Biochemist: How does a small helical binder cover a surface where greasy side chains lie among charges and exposed backbone? Burying the former pays, while taking water from the latter has a cost. Our target is a DUF4258 domain-containing protein from Lachnospiraceae.

Its sequence is: MVNVTKHAYKRMKERCGYSKSTCQRMAEKAFAEGVSHADVSGRLDKYFYQLYCYDYSANNLRIYGEFVYVFSDHNLVTVMLLPNDLKNSVKKTMNIKRKVST

The starting 65-residue minibinder is: QQQQQQQQAEILLRIARMTEFFQNRIAKLEEDKNDELAKSAIEQLKQIMTDMTEFLLEQLKEVQQ

Computed backbone of the complex, before any changes:
Amino acid sequence: MVNVTKHAYKRMKERCGYSKSTCQRMAEKAFAEGVSHADVSGRLDKYFYQLYCYDYSANNLRIYGEFVYVFSDHNLVTVMLLPNDLKNSVKKTMNIKRKVST
Amino acid sequence: QQQQQQQQAEILLRIARMTEFFQNRIAKLEEDKNDELAKSAIEQLKQIMTDMTEFLLEQLKEVQQ
């Protein structure tokens, strides 16, 4: 179970337009089902590498839907909009994940 | 003397080291602005740095209580 910080609720409302009840559900989906650094290669791997902050707890990024979820361990710190030029790469990665799980 | 003082110092050190890390990463990416991915990363690193700083300051405030 992820913890949605007060700061993260504010960002999810501002950037995603989510209600309070939706925020917890989406954070848990992103943590469990989102695209992680382990799922990616090429340009998307470069994106994760550029944002990765191993030593300082912003060390767990998940892409789910249109947003990048920034976690510190199990705490959602913030959400950001997925850059438009990465949307196709994410879509392909999610399709591969679903096919392997089948 | 106090575990509280050690916890406060640890959080402040994390903020300082995190800020230095992000600023160095941003500076390196600014050298290659021809890459649109690098431009997006610079913007989002600044956003992450701001949001992580606010998160850590909230943790510090809780320890000070």
């Amino acid at each position: 179970m992820v913890n949605v910080t007060k700061h993260a609720y504010k960002r999810m409302k501002e950037r995603c337009g989510y209600s309070k009840s939706t925020c917890q559900r989406m954070a848990e989906k992103a943590f469990a089902e989102g695209v992680s650094h382990a799922d990616v290669s090429g340009r998307l791997d470069k994106y994760f590498y550029q944002l990765y902050c191993y030593d300082y707890s912003a060390n767990n990024l998940r892409i789910y839907g249109e947003f990048v979820y920034v976690f510190s361990d199990h705490n959602l710190v913030t959400v950001m909009l997925l850059p438009n030029d990465l949307k196709n790469s994410v879509k392909k990665t999610m399709n591969i994940k679903r096919k392997v799980s089948t | 003397q106090q575990q509280q003082q050690q916890q406060q110092a640890e959080i402040l050190l994390r903020i300082a080291r995190m800020t230095e890390f992000f600023q160095n990463r941003i500076a390196k990416l600014e050298e290659d602005k021809n890459d649109e991915l690098a431009k997006s990363a610079i913007e989002q690193l600044k956003q992450i740095m701001t949001d992580m700083t606010e998160f850590l300051l909230e943790q510090l405030k809780e320890v000070q209580q």

Structural biologist: All the structures and binding effects here are computed predictions, not laboratory measurements. Each step mutates the template, meaning the best design so far, and is judged against it.

Biochemist: What do Leu29Tyr and Leu45Met do?

Structural biologist: Leu29, on the binder's first helix, grazes target Gln50, and Leu45, on the second, rests against target Leu51. The pair is predicted to be neutral, so the template stays. Tyr29 hydrogen-bonds to Gln50, while Met45 only brushes Gln50 and Leu51. A gain and a loss may cancel.

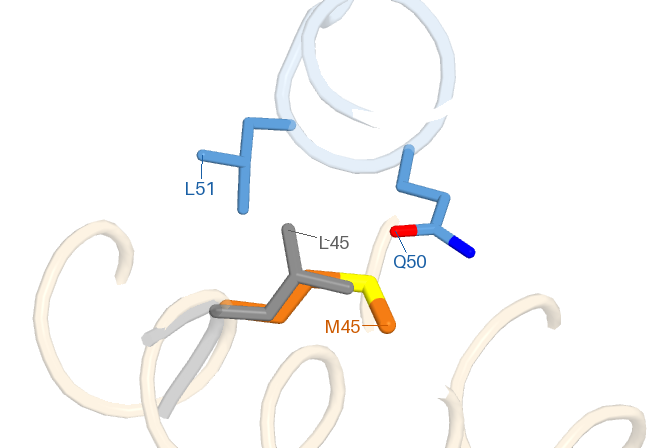
Leu45Met beside target Gln50 and Leu51, with the old side chain gray, the new one orange and target residues blue. Dashes in these pictures mark polar contacts in a single prediction; some don't hold up in repeat predictions, and the text doesn't count them.

Biochemist: And Asp35Glu, in the binder's loop?

Structural biologist: Asp35 forms a salt bridge with target Lys46. Predicted affinity hardly moves, and the mutation is dropped. The longer glutamate finds no lasting partner, which suggests that the bridge contributes little.

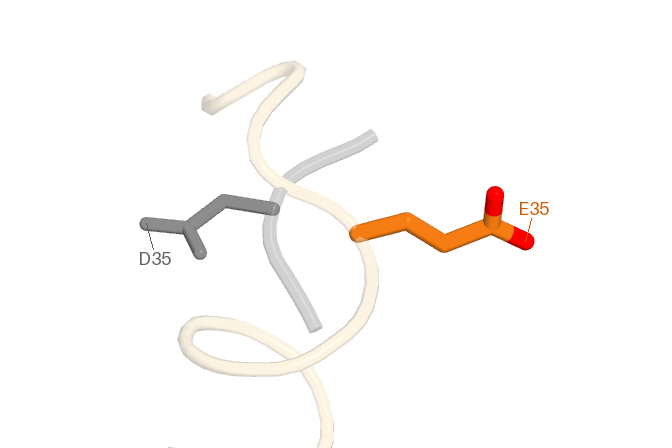
Asp35Glu, with the old binder laid onto the new pose and no target residue near enough to draw.

Biochemist: What about Ser40Glu with Ala41Leu, on the second helix?

Structural biologist: Ser40 just reaches target Pro83, and Ala41 sits against target Gln50. Predicted binding is stronger, and both mutations enter the template. Glu40 lies against Pro83, while Leu41 spans target Tyr47, Gln50 and Leu51. Leucine plausibly buries nonpolar surface that alanine leaves open, though this step cannot divide the credit.

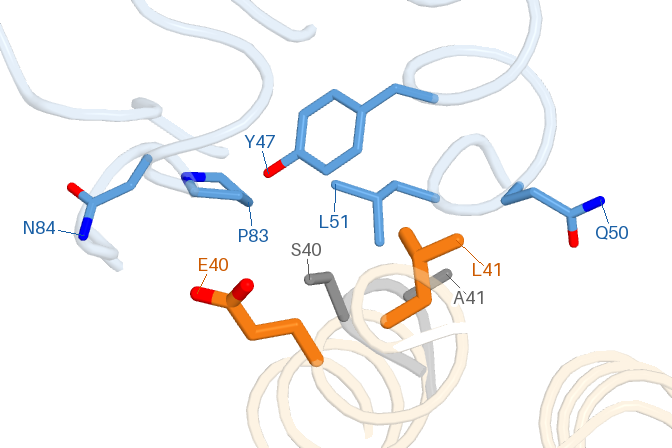
Ala41Leu and Ser40Glu with target Tyr47, Gln50, Leu51 and Pro83.

Biochemist: How do Glu40Val and Asp51Asn fare?

Structural biologist: Glu40 touches target Pro83. The binder's Asp51, on the second helix, hydrogen-bonds to target His7 and Thr78 and pairs with target Arg11. Predicted binding is about the same, and neither is kept. Val40 still meets Pro83, and Asn51 retains the hydrogen bonds without the salt bridge, so the charge may be dispensable.

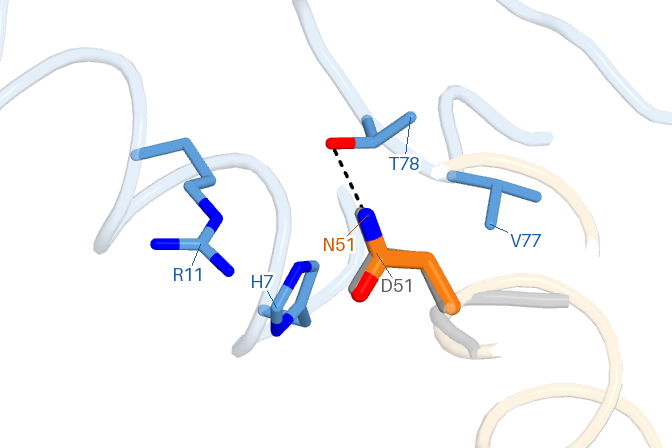
Asp51Asn among target His7, Arg11, Val77 and Thr78.

Biochemist: On the first helix, what comes of Arg14Lys and Met18Leu?

Structural biologist: Arg14 leans on target Tyr56 and bonds to its backbone, while Met18 contacts target Cys53 and Ser57. This is a comparable predicted binder, and the template stands. Lys14 only skims Tyr56, as Leu18 does Ser57, so the original contacts seem to carry little weight.

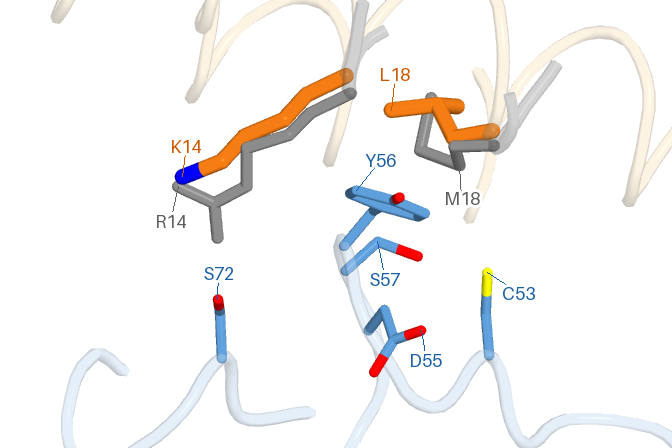
Arg14Lys and Met18Leu near target Cys53, Tyr56 and Ser57.

Biochemist: Suppose Glu40Val comes with Met52Trp?

Structural biologist: Glu40 meets target Pro83, and Met52, on the second helix, nestles among target Ser57, Ala58, Ser72 and Val77. The combination is predicted to be neutral and is set aside. Val40 keeps Pro83, and Trp52 trades Ala58 for target Asn59. There is apparently room for a large ring, with no evident reward.

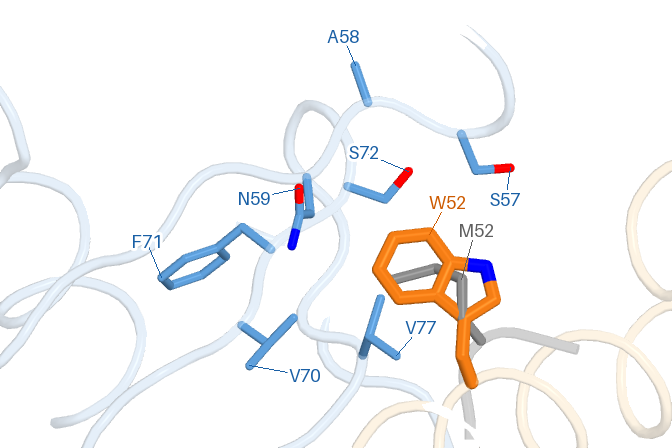
Met52Trp with target Ser57, Ala58, Asn59, Ser72 and Val77.

Biochemist: What happens with Phe21Gly?

Structural biologist: Phe21, on the first helix, lies against target Tyr52 and Cys53. Predicted affinity holds level, and the template keeps phenylalanine. Gly21 makes no persistent contact, while binder Arg25 gains a bond to the backbone of Tyr52. Either the ring adds little or that adjustment compensates.

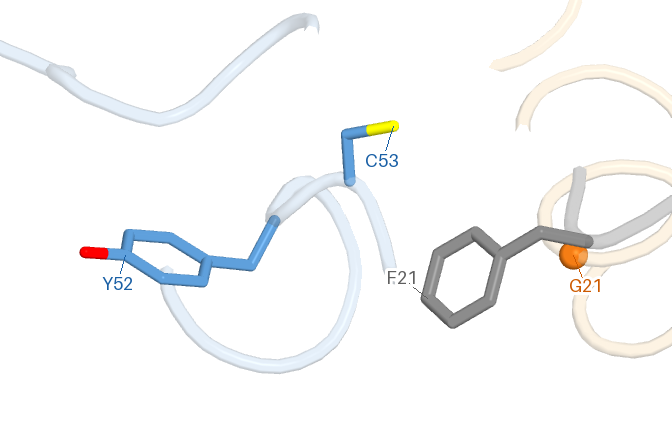
Phe21Gly beside target Tyr52 and Cys53.

Biochemist: And Phe22Tyr together with Glu54Ile?

Structural biologist: Phe22, on the first helix, contacts target Cys53, and Glu54, on the second, hydrogen-bonds to target His7. Predicted affinity rises, and this becomes the template. Tyr22 keeps Cys53 and adds hydrogen bonds to target Ser57 and the backbone of target Leu51, while Ile54 rests on His7. The hydroxyl may satisfy polar groups that phenylalanine cannot, and isoleucine may suit the histidine ring, but neither mutation is seen alone.

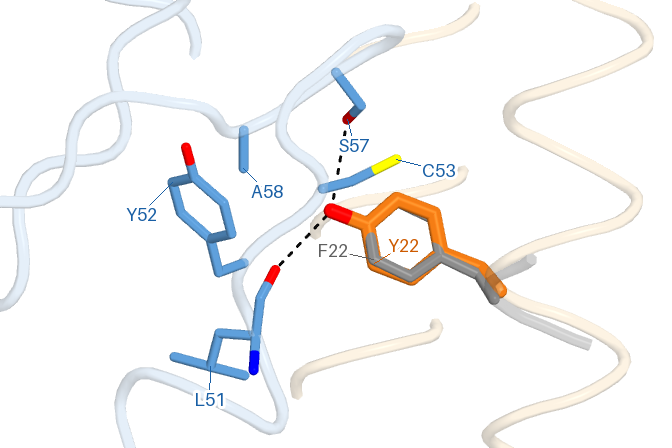
Phe22Tyr with target Leu51, Cys53 and Ser57.

Biochemist: What do Arg25Phe and Met52Trp give?

Structural biologist: Arg25, on the first helix, hydrogen-bonds to the backbone of target Tyr49, Gln50 and Tyr52. Met52 touches target Ser57, Ser72 and Val77. The result is a poorer predicted binder and is discarded. Trp52 extends to target Ala58 and Val70, but Phe25 merely leans on Gln50. Since tryptophan is tolerated in an earlier step, the lost backbone bonds are the likelier cause.

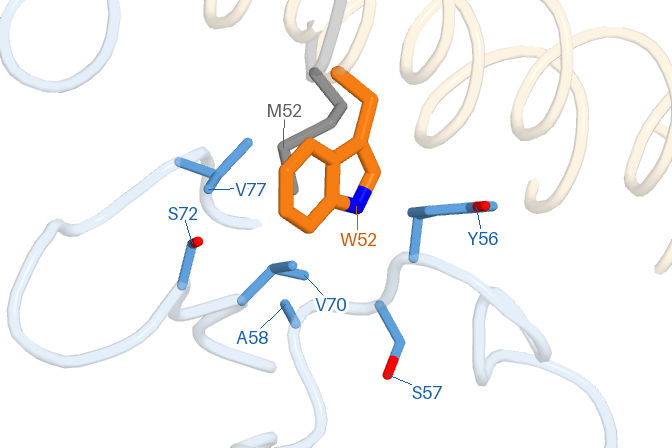
Met52Trp among target Ser57, Ala58, Val70, Ser72 and Val77.

Biochemist: How about Arg14Ser and Leu29Ile?

Structural biologist: In this template Arg14 only grazes target Tyr56 and Ser72, and Leu29 target Gln50. Predicted binding is essentially unchanged, so neither carries forward. Ser14 settles against Tyr56, and Ile29 still scarcely reaches Gln50. Both positions look peripheral.

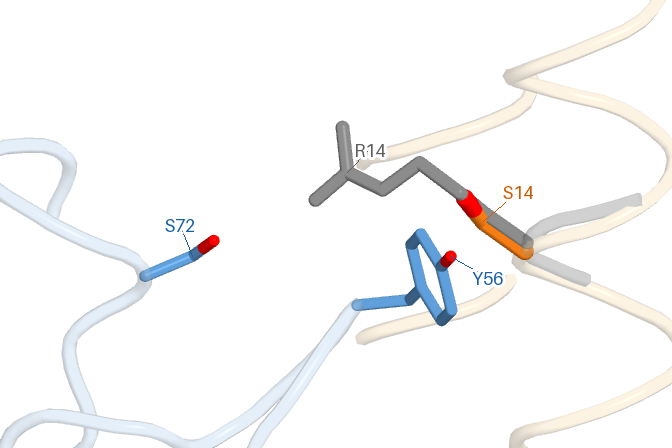
Arg14Ser near target Tyr56 and Ser72.

Biochemist: What follows from Glu40Thr with Gln47Glu?

Structural biologist: Glu40 sits on target Pro83, and Gln47, along the same helix, on target Met80. The step is predicted to be neutral and leaves the template alone. Both contacts survive, and Glu47 forms a salt bridge with target Arg15 as binder Asp51 loses its own. The arginine seems simply to change partners.

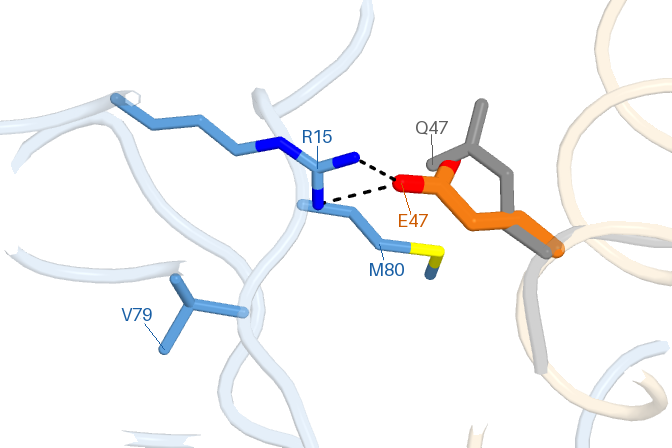
Gln47Glu with target Arg15, Val79 and Met80.

Biochemist: And Leu45Asn by itself?

Structural biologist: Leu45 makes a hydrophobic contact with target Leu51. The mutation is predicted to be beneficial and joins the template. Asn45 hydrogen-bonds to the backbone of target Gln50, and binder Leu41 regains contact with Leu51, although binder Tyr22 loses its bond to target Ser57. The amide probably satisfies a backbone group that neither leucine nor methionine can, while its neighbor covers the greasy surface.

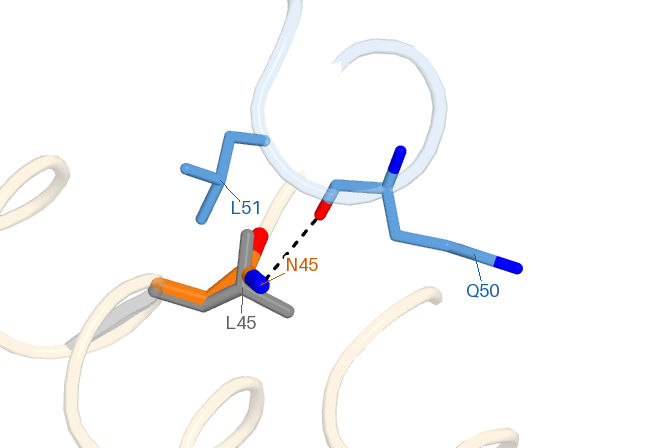
Leu45Asn beside target Gln50 and Leu51.

Biochemist: What is the effect of Phe21Leu and Arg25Leu?

Structural biologist: Phe21 touches target Cys53, and Arg25 now bonds along the target backbone from Tyr49 through Tyr52. Predicted binding is weaker, so the template stays. Leu21 shifts to target Tyr54 and Asp55, and Leu25 only rests on target Gln50. Given that even glycine is tolerated at position 21, I suspect the loss of arginine's hydrogen bonds.

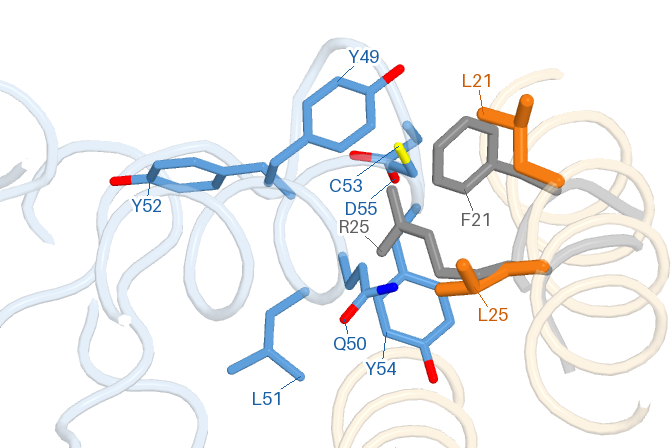
Arg25Leu and Phe21Leu along target Tyr49 through Asp55.

Biochemist: What does Leu41Phe do?

Structural biologist: Leu41 fits against target Tyr47, Gln50 and Leu51. Predicted affinity falls, and leucine is retained. Phe41 keeps Tyr47 and Gln50 but meets target Lys46 in place of Leu51. The flat ring may be unable to settle where the branched side chain does.

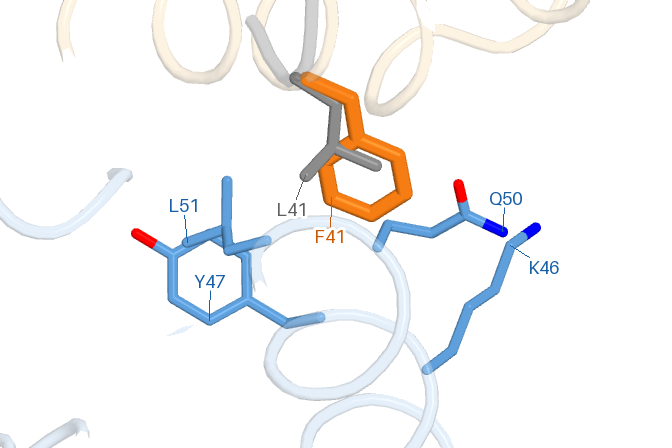
Leu41Phe with target Lys46, Tyr47, Gln50 and Leu51.

Biochemist: And Ile48Arg with Asp51Gln?

Structural biologist: Ile48, on the second helix, sits among target Leu51, Val70 and Met80. Binder Asp51 bonds to target His7 and Thr78 and pairs with target Arg11 and Arg15. This is a far poorer predicted binder, and it is rejected. It cannot be placed reliably on the target, so its contacts are unknown. Forcing a charge into a hydrophobic patch is a plausible cause, though glutamine could also disturb the polar network.

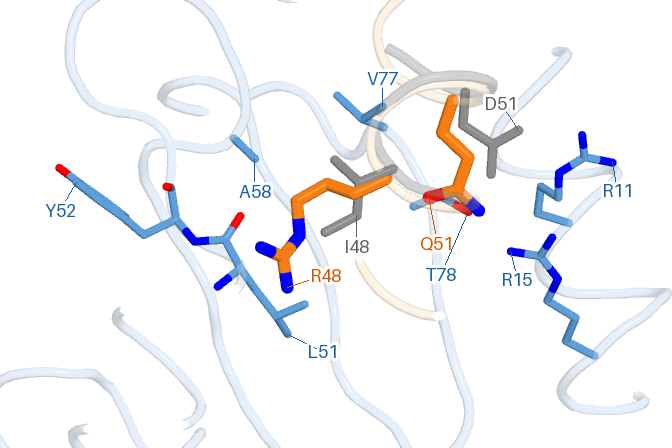
Asp51Gln and Ile48Arg, with the variant laid onto the earlier design's pose, near target Arg11, Arg15, Leu51 and Thr78.

Biochemist: How do Arg25Met and Ile54Gln compare with the template?

Structural biologist: Arg25 holds the target backbone around Gln50, and Ile54 lies on target His7. Predicted binding is much weaker, and neither is adopted. Met25 touches Gln50 without hydrogen bonds, whereas Gln54 keeps His7 and bonds to it. Losing arginine probably matters and losing isoleucine might, but the contacts do not explain the size of the drop.

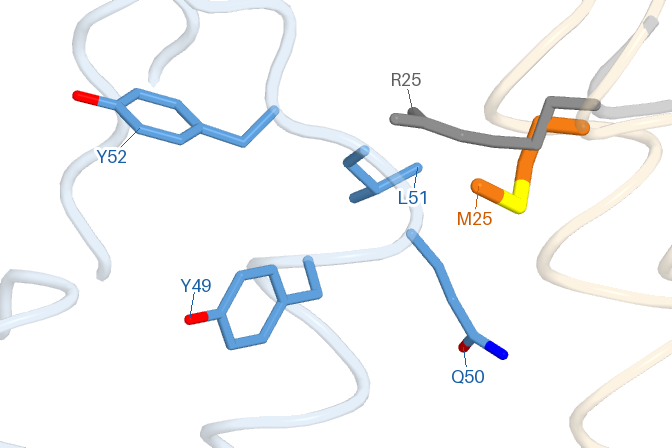
Arg25Met beside target Tyr49, Gln50, Leu51 and Tyr52.

Biochemist: What about Gln47Met?

Structural biologist: Gln47 rests against target Met80. Predicted affinity stays about level, with no change of template. Met47 makes the same contact, as glutamate does, so this position appears indifferent to polarity.

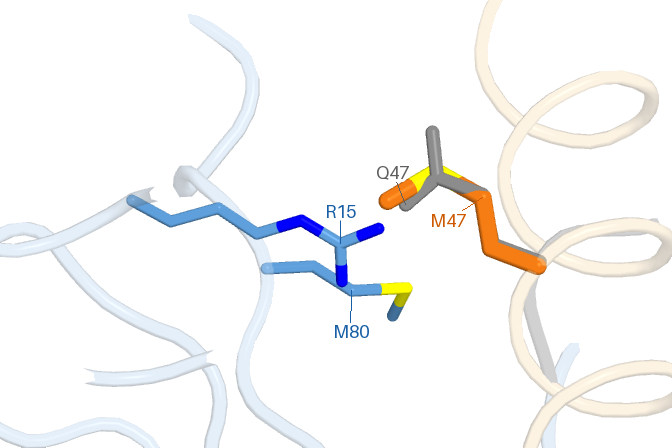
Gln47Met near target Arg15 and Met80.

Biochemist: And Arg25Thr?

Structural biologist: Arg25 bonds to the backbone of target Tyr49 through Tyr52. The mutation is predicted to be deleterious and is left out. Thr25 touches target Gln50 but makes none of those bonds. This step isolates the position, and suggests that a short hydroxyl side chain lacks the necessary reach and donors.

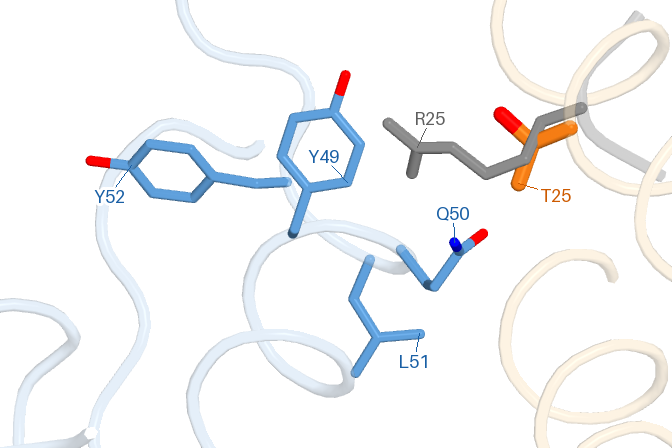
Arg25Thr with target Tyr49, Gln50, Leu51 and Tyr52.

Biochemist: Which design comes out best overall?

Structural biologist: The template carrying Phe22Tyr, Ser40Glu, Ala41Leu, Leu45Asn and Glu54Ile. It is a far better predicted binder than the start, with a confidently modelled interface.

Its sequence is: QQQQQQQQAEILLRIARMTEFYQNRIAKLEEDKNDELAKELIEQNKQIMTDMTIFLLEQLKEVQQ

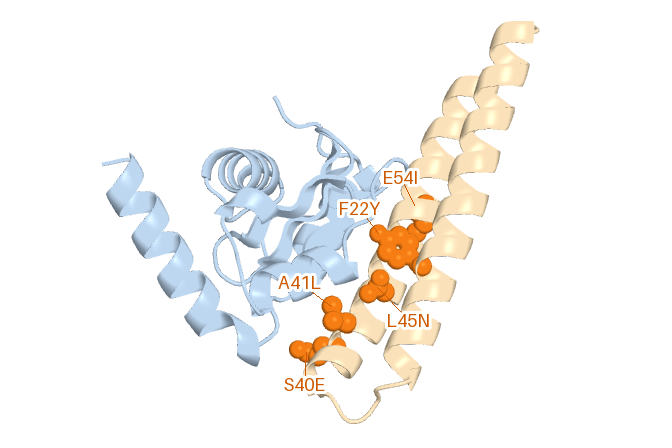
The final complex, with the target pale blue, the binder pale orange and side chains that differ from the start as orange spheres.

Biochemist: So what does this target want from a binder?

Structural biologist: The predictions favor hydrogen bonds to the target backbone from Tyr49 to Tyr52, supplied by binder Arg25, Asn45 and Tyr22. The evidence is most direct for the first two, since Tyr22 arrives together with Ile54. Beside these, they favor aliphatic side chains: Leu41 against target Tyr47 and Leu51, and Ile48 against target Leu51, Val70 and Met80.

Binder position 51 appears to suit a short polar residue that bonds to target His7 and Thr78, with Ile54 lying on that histidine. Binder Gln44 bonds to target Tyr47 and the Leu81 backbone, and binder Phe55 contacts target Thr5, Ser72, Asn75 and Val77, though no step tests either. Binder positions 14, 18, 21, 29, 35, 40, 47 and 52 look more forgiving.

The predictions argue against replacing Arg25, against phenylalanine at 41 and probably against a charge at 48. They give little reason to chase salt bridges, which come and go here with scant change in predicted affinity.